Q: The target is nucleotide pyrophosphohydrolase: MVRDAQDRVARFVATHDIDAPPAYRLLDAASELGELAKEVNESTDYGSDPEGVEVAEDELGDALFALLAFAEATDVDAESALDDAIEKYERRLEERGSAGSGE

The starting minibinder is: PGKWEDFDRFLRENPGLERELEQKAQRFLNAVAAPVTAPPSDAREANREFDAAKASYYGFFGAVMGQFMPERRRRHAQ

This is the structural model for those sequences.
């Protein structure tokens, strides 16, 4: 559960006294997304081996940690926010189906 | 007052440090998107700029923190 993951991050932050304001948490999240992009570039040898794509689980974990820490710092329930986003995307897909052919 | 409130005051009292930290943060934010959007011919340079901007920002932040923490401890010891 995303709520359980957010609670684990919150306990880790509290236990080690490494809380930070939302702006710094957001910079950390941006940093980790940049690292993921670099890994794709490096693992595909900058485009010359596109089937070589490799995503390190540790970089993905760092990005997830940073986003959950940001959510905690802003008092946002990440699971609820994700559910709301999915509902929004479902509605957009239904609108495209309706606009395109009706059903 | 908390550590981060004290840090904000420290930066306001040291506008040269505040300005440089802001400039390095902006360079780093500009560099984040480059590895994602760069064409293959530019991708190595985009990765290098991201690394440089990241190292510059976090390195300077660490240096600022290294000045701030001893100053904060001195004020709290009085």
């Amino acid at each position: 559960m995303v709520r359980d993951a957010q609670d684990r991050v919150a306990r880790f932050v509290a236990t080690h006294d490494i809380d930070a304001p939302p702006a710094y948490r957001l910079l950390d999240a941006a940093s980790e997304l940049g690292e993921l992009a670099k890994e794709v570039n490096e693992s595909t040898d900058y485009g010359s081996d596109p089937e070589g794509v490799e995503v390190a689980e540790d970089e993905l974990g760092d990005a997830l940690f940073a986003l959950l820490a940001f959510a905690e710092a802003t008092d946002v329930d990440a699971e609820s926010a994700l559910d709301d986003a999915i509902e929004k995307y479902e509605r957009r897909l239904e609108e495209r189906g309706s606009a395109g052919s009706g059903e | 007052p908390g550590k981060w409130e004290d840090f904000d005051r420290f930066l306001r009292e040291n506008p040269g440090l505040e300005r440089e930290l802001e400039q390095k943060a902006q360079r780093f934010l500009n560099a984040v998107a480059a590895p994602v959007t760069a064409p293959p011919s530019d991708a190595r340079e985009a990765n290098r700029e991201f690394d440089a901007a990241k190292a510059s920002y976090y390195g300077f932040f660490g240096a600022v923190m290294g000045q701030f923490m001893p100053e904060r401890r001195r004020r709290h010891a009085q």

A: Every structure and binding outcome here is computed, not measured.

Q: Would the binder replacements Leu29 to Ala, Val32 to Ile and Tyr57 to Leu help or hurt the interaction?

A: They are predicted to hurt, so the starting sequence remains the working design. Leu29 in helix 2 and Tyr57 in helix 3 pack against target Leu27, and Val32 against target Ala30. The variant has no reliable placement, perhaps because two side chains covering Leu27 shrink together.

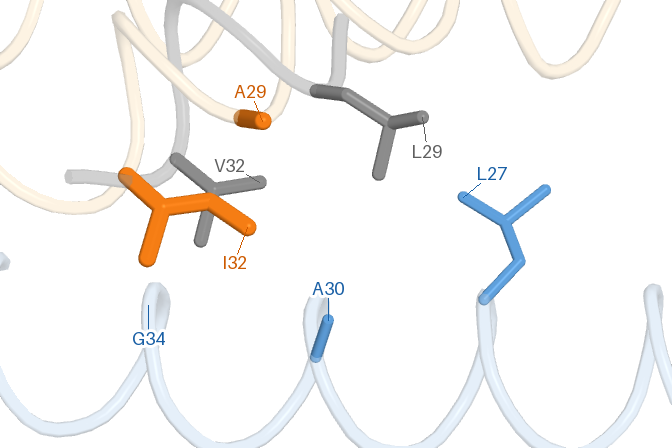
Val32 to Ile and Leu29 to Ala near target Leu27 and Ala30, with old side chains gray, new ones orange and target residues blue. These views use one predicted model apiece and draw its polar contacts as dashes; the text counts only contacts that most of the models share.

Q: If I introduce Phe28 to Leu and Leu29 to Ala, what happens to binding?

A: Predicted binding increases, and this becomes the working design. Phe28 lies against target Ser31, whereas Leu28 meets target Leu27, which Ala29 now only grazes. Leucine plausibly takes over that hydrophobic contact. Binder Asn47 also gains a hydrogen bond to the target's Lys38 backbone, though Pro35 and Phe50 stop packing on Lys38.

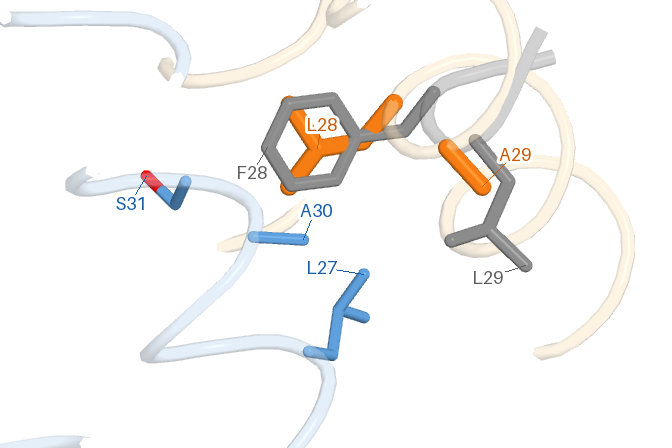
Phe28 to Leu and Leu29 to Ala near target Leu27 and Ser31.

Q: Do Leu28 to Asp, Phe50 to Gln and Lys54 to Arg give better affinity than the working design?

A: No, predicted affinity is far poorer, and no dependable complex emerges. Aspartate puts a charge where Leu28 meets target Leu27, and glutamine removes the helix 3 ring lying across target Ser31, Gly34 and Glu35. Either seems costlier than arginine, which keeps the charge Lys54 offers Glu35.

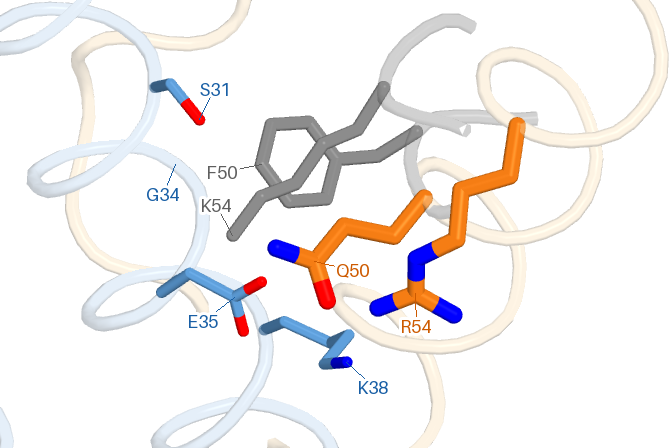
Phe50 to Gln and Lys54 to Arg, overlaid on the earlier pose near target Ser31, Gly34 and Glu35.

Q: Would Trp4 to Met, Ala25 to Phe and Tyr57 to Val help or hurt?

A: They are expected to hurt badly, leaving the binder's position uncertain. Trp4 in helix 1 hydrogen-bonds to the target's Asp19 backbone and packs along Asp19, Ala20, Pro21 and Tyr24. Methionine has neither its broad ring nor its donor. Beside target Leu27, position 25 grows and position 57 shrinks, so the cause may be shared.

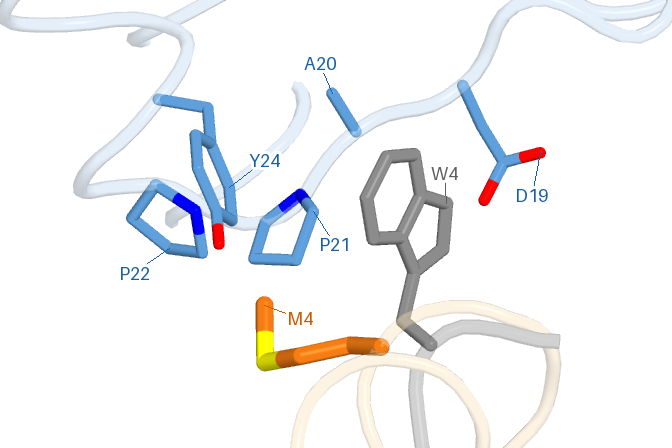
Trp4 to Met, overlaid on the earlier pose near target Asp19, Pro21 and Tyr24.

Q: What happens to binding with Val36 to Ser and Phe50 to Ser?

A: Predicted binding drops sharply, with no convincing docked arrangement. Val36 only brushes target Ala37, so losing Phe50 is the likelier cause. Target Gly34 has no side chain, leaving a flat stretch of helix that a ring can cover and serine cannot.

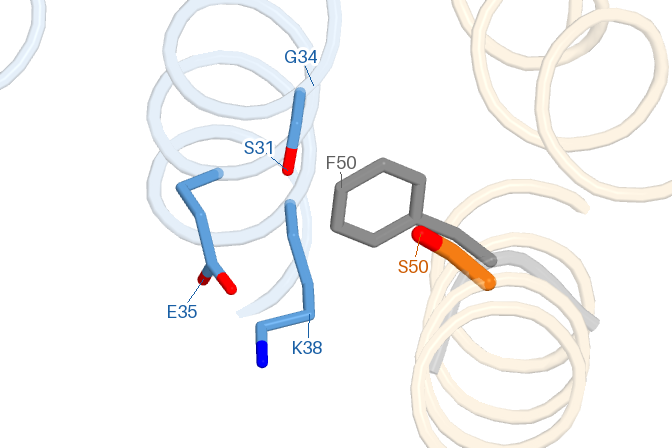
Phe50 to Ser, overlaid on the earlier pose near target Ser31, Gly34 and Glu35.

Q: Do Ala43 to Val and Phe61 to Met improve affinity?

A: No, modelled affinity is much poorer. In helix 3, Val43 adds target Tyr46 to alanine's contact with Asn41, and Met61 still meets target Tyr24. However, binder Trp4 loses Tyr24 and its bond to Asp19, while Phe7 moves onto Pro21 and Tyr24. The Phe61 ring may help hold that end in position.

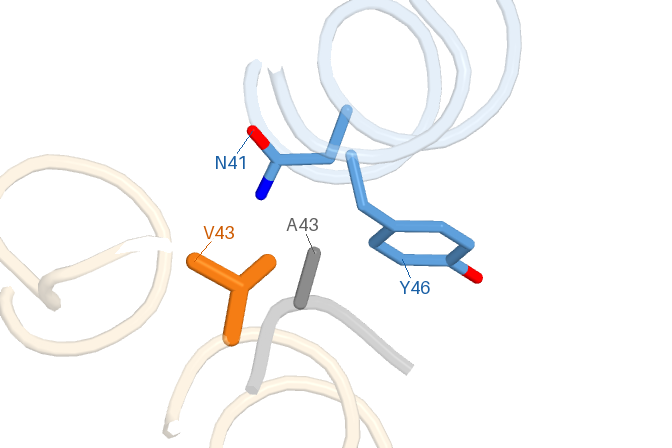
Ala43 to Val near target Asn41 and Tyr46.

Q: Would Ala29 to His, Asn47 to Thr and Phe61 to Leu help or hurt?

A: Hurt, by prediction. His29, like alanine, scarcely reaches target Leu27. The shorter Thr47 still packs on target Lys38 but loses asparagine's hydrogen bonds to that residue's backbone and to Asn41. Leu61 makes only glancing contact with target Tyr24, and Trp4 again loses it.

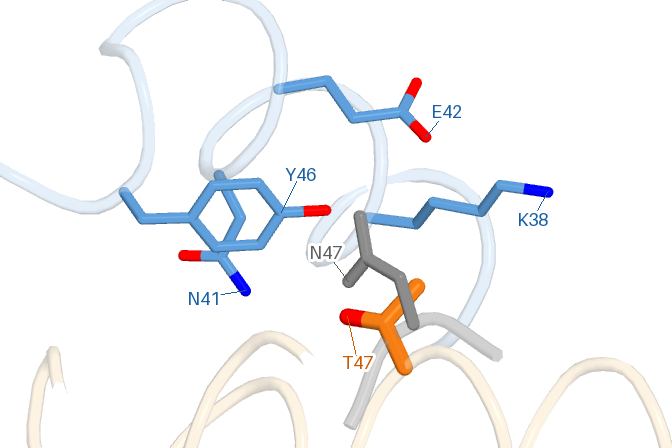
Asn47 to Thr near target Lys38 and Asn41.

Q: Suppose I introduce Leu28 to Val, Asn47 to Glu and Lys54 to Tyr. What happens?

A: Computed binding falls steeply, and the binder finds no clear site. Valine has less reach toward target Leu27, glutamate lacks Asn47's hydrogen-bond donor, and tyrosine gives up Lys54's salt bridge to target Glu35. Any of these could contribute.

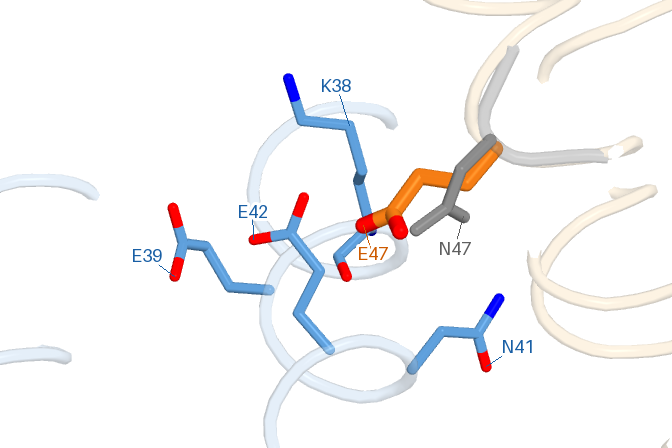
Asn47 to Glu, overlaid on the earlier pose near target Lys38 and Asn41.

Q: Do Glu18 to Gln, Asn30 to Asp and Pro35 to Ile give better affinity?

A: Yes, predicted affinity is better, and all three join the working design. Pro35 touches target Ala37 and bonds through its backbone to Asn41. Ile35 loses that bond but packs on both Ala37 and Lys38, and may suit helix 2 better. Asn47 loses its bond to the Lys38 backbone. Positions 18 and 30 make no lasting target contact, so Ile35 is the likeliest contributor, though it is not isolated.

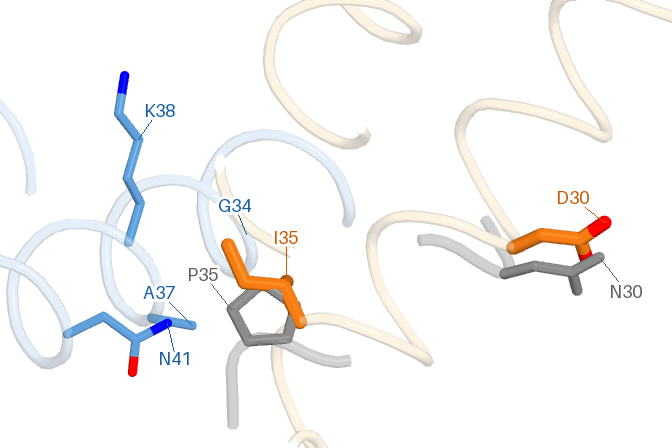
Pro35 to Ile and Asn30 to Asp near target Ala37, Lys38 and Asn41.

Q: Would Leu28 to Pro, Val32 to Leu and Tyr57 to Phe help or hurt?

A: They are predicted to hurt greatly, with no trustworthy placement. Proline probably distorts helix 2 where it meets target Leu27. Leu32 may also crowd target Ala30, while Phe57 keeps the ring and loses only a hydroxyl.

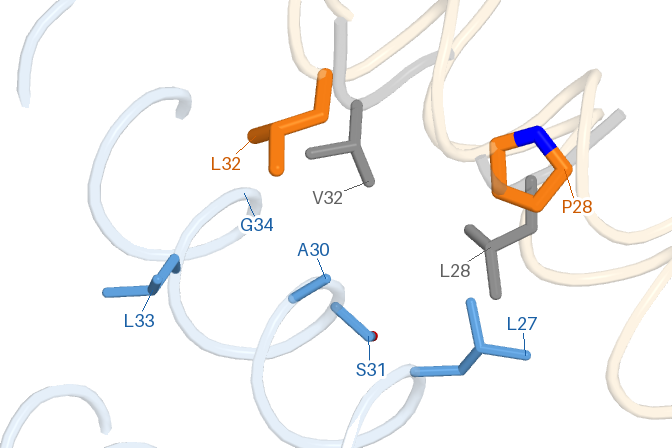
Val32 to Leu and Leu28 to Pro near target Leu27 and Ala30.

Q: What happens to binding if I make Pro40 to Met and Ala43 to Gln?

A: Predicted binding stays about the same, so the working design stands. At the start of helix 3, Met40 packs on target Gly47, which proline only skims, and Gln43 reaches target Asn41 as well as Tyr46. Binder Asn47 loses a hydrogen bond to Tyr46, possibly offsetting those gains.

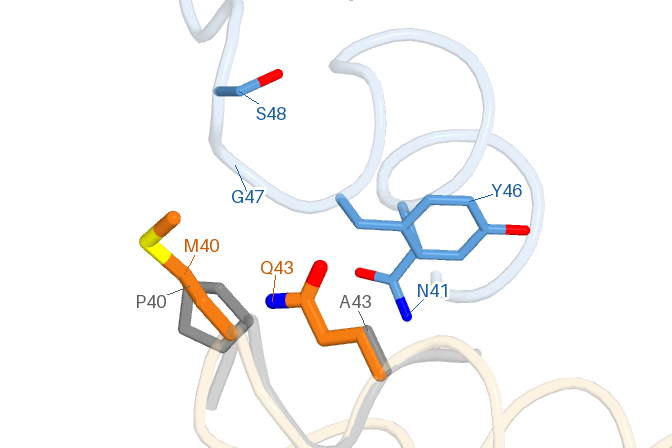
Ala43 to Gln and Pro40 to Met near target Asn41, Tyr46 and Gly47.

Q: Do Ala25 to Ser, Ile35 to Leu, Val36 to Ser and Arg44 to Lys improve affinity?

A: No, expected affinity is poorer. Leu35 trades target Lys38 for Gly34, and Lys44 keeps target Tyr46 but loses arginine's salt bridge to Asp45. Asn47's bond to Tyr46 also goes. The serines make little or no contact, so a looser grip around Lys38 and the target's loop seems the likelier explanation.

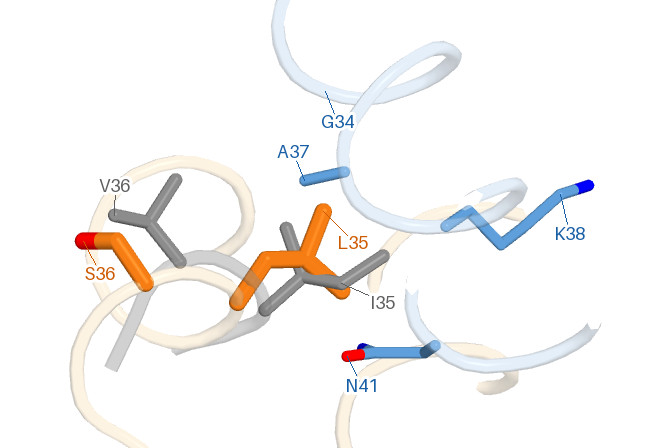
Ile35 to Leu and Val36 to Ser near target Gly34, Ala37 and Lys38.

Q: Would Asp6 to Glu, Thr37 to Ser, Ser41 to Arg and Lys54 to Gln help or hurt?

A: They are predicted to help, and all four enter the working design. Only position 54 steadily touches the target. Glutamine exchanges lysine's salt bridge with target Glu35 for hydrogen bonds to both Ser31 and Glu35. Binder Asp51 also no longer sits close to the like-charged Glu35. Both effects could matter, though the other replacements may contribute indirectly.

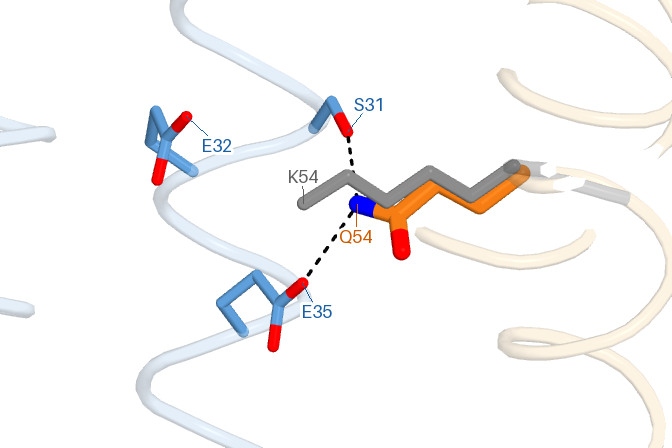
Lys54 to Gln near target Ser31 and Glu35.

Q: If I introduce Ile35 to Leu, Ala43 to Pro, Tyr57 to Glu and Tyr58 to His, what happens?

A: Modelled binding decreases greatly. Leu35 swaps target Ala37 and Lys38 for Gly34, and Pro43 loses target Asn41. Glu57 brings a charge against target Leu27, while His58 turns to Tyr24, giving up tyrosine's hydrogen bond to target Asp28. Trp4 loses its bond to Asp19 too, suggesting a widely shifted interface.

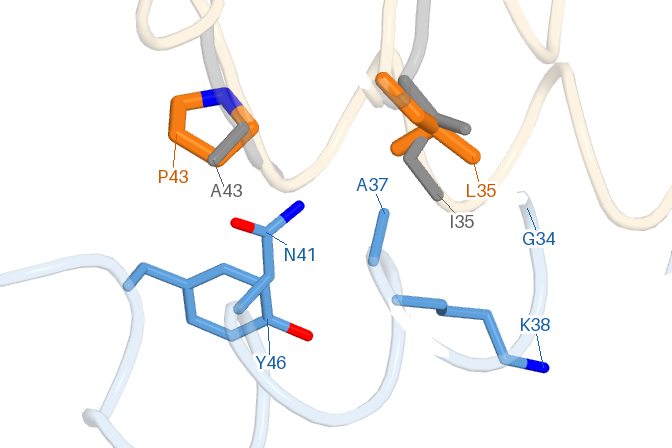
Ile35 to Leu and Ala43 to Pro near target Gly34, Ala37, Lys38 and Asn41.

Q: Do Leu28 to Phe, Ser37 to Thr and Gln54 to Lys give better affinity?

A: No, these reversions give poorer predicted affinity. Phe28 touches target Ser31 as well as Leu27, but Phe50 loses Ser31, and Lys54 has a salt bridge to Glu35 in place of glutamine's hydrogen bonds. Position 37 stays off the interface. This supports Leu28 and Gln54 without separating their effects.

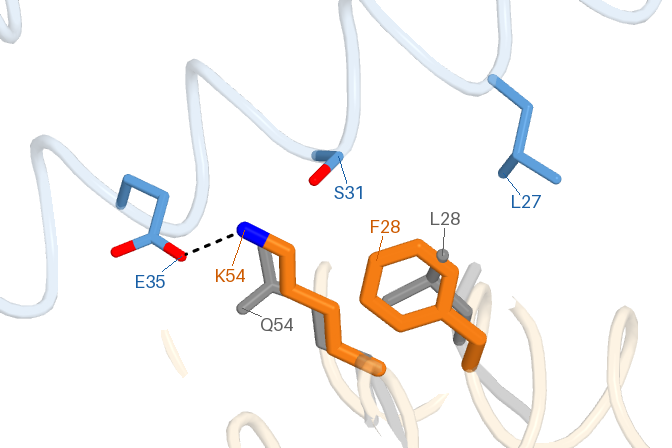
Leu28 to Phe and Gln54 to Lys near target Leu27, Ser31 and Glu35.

Q: Would Ala25 to Leu, Ala29 to Ser and Phe50 to Tyr help or hurt?

A: They are expected to hurt severely, and the complex becomes uncertain. Both alanines lie at the edge of target Leu27, where Leu25 may be too bulky. Tyrosine's hydroxyl may also fit poorly where Phe50 lies against target Gly34.

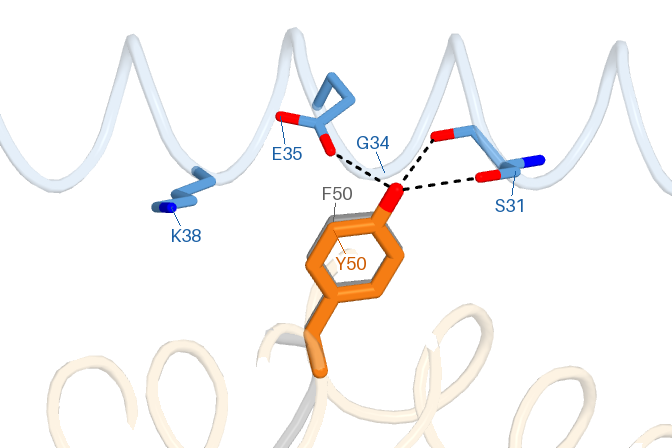
Phe50 to Tyr, overlaid on the earlier pose near target Ser31, Gly34 and Glu35.

Q: What happens to binding with Val36 to Trp and Tyr58 to Lys?

A: Predicted binding falls substantially. Trp36 packs on target Leu33, which valine hardly reaches. Lys58 forms a salt bridge with target Glu32 but gives up tyrosine's contacts with Asp28 and Ser31. Binder Lys3 and Trp4 lose their hydrogen bonds to the target's backbone, so the new contacts seem to come at the expense of the original fit.

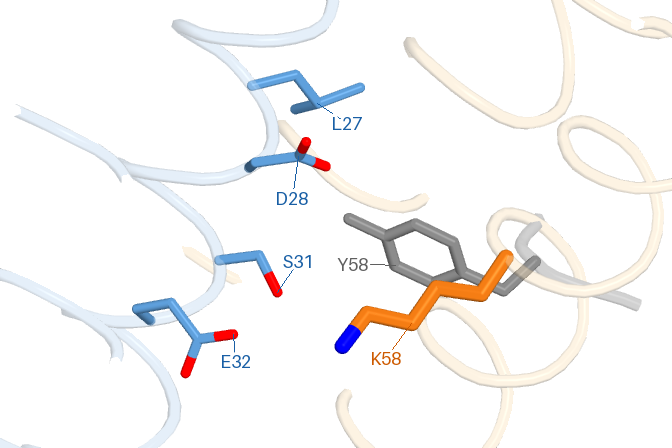
Tyr58 to Lys near target Asp28, Ser31 and Glu32.

Q: Which design is best overall, and what does this target want?

A: The best is the working design that gains Gln54, with a confidently modelled interface and far better predicted binding than the start: PGKWEEFDRFLRENPGLQRELEQKAQRLADAVAAIVSAPPRDAREANREFDAAQASYYGFFGAVMGQFMPERRRRHAQ

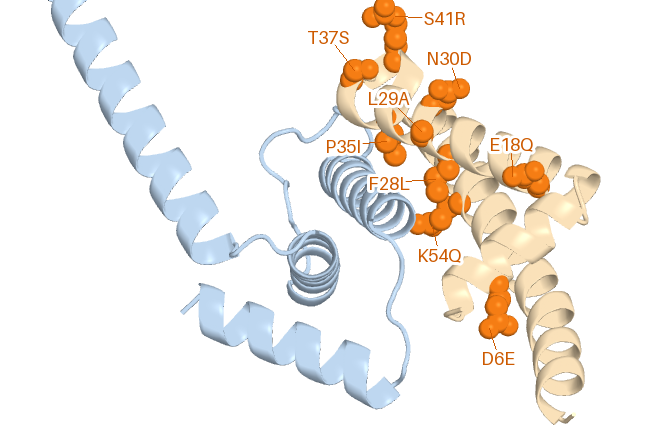
The final complex, with the target pale blue, the binder pale orange and side chains differing from the start as orange spheres.

The predictions favor aromatic binder residues along the target's helix and adjoining loop: Trp4 on Asp19 through Tyr24, Phe61 on Tyr24, Tyr57 on Leu27, Tyr58 bonded to Asp28, and Phe50 over Gly34. Helix 2 supplies medium-sized hydrophobic side chains, with Leu28 on target Leu27, Val32 on Ala30, and Ile35 on Ala37 and Lys38.

Polar partners complete the interface: binder Gln54 with target Ser31 and Glu35, Asn47 with Asn41 and Tyr46, Asp51 with Lys38, and Arg44 with Asp45.

The predictions disfavor replacing those aromatics, putting charge against target Leu27, and placing proline at binder position 28, and they give no reason to enlarge position 25. Because the replacements come in groups, these preferences are inferences rather than isolated effects.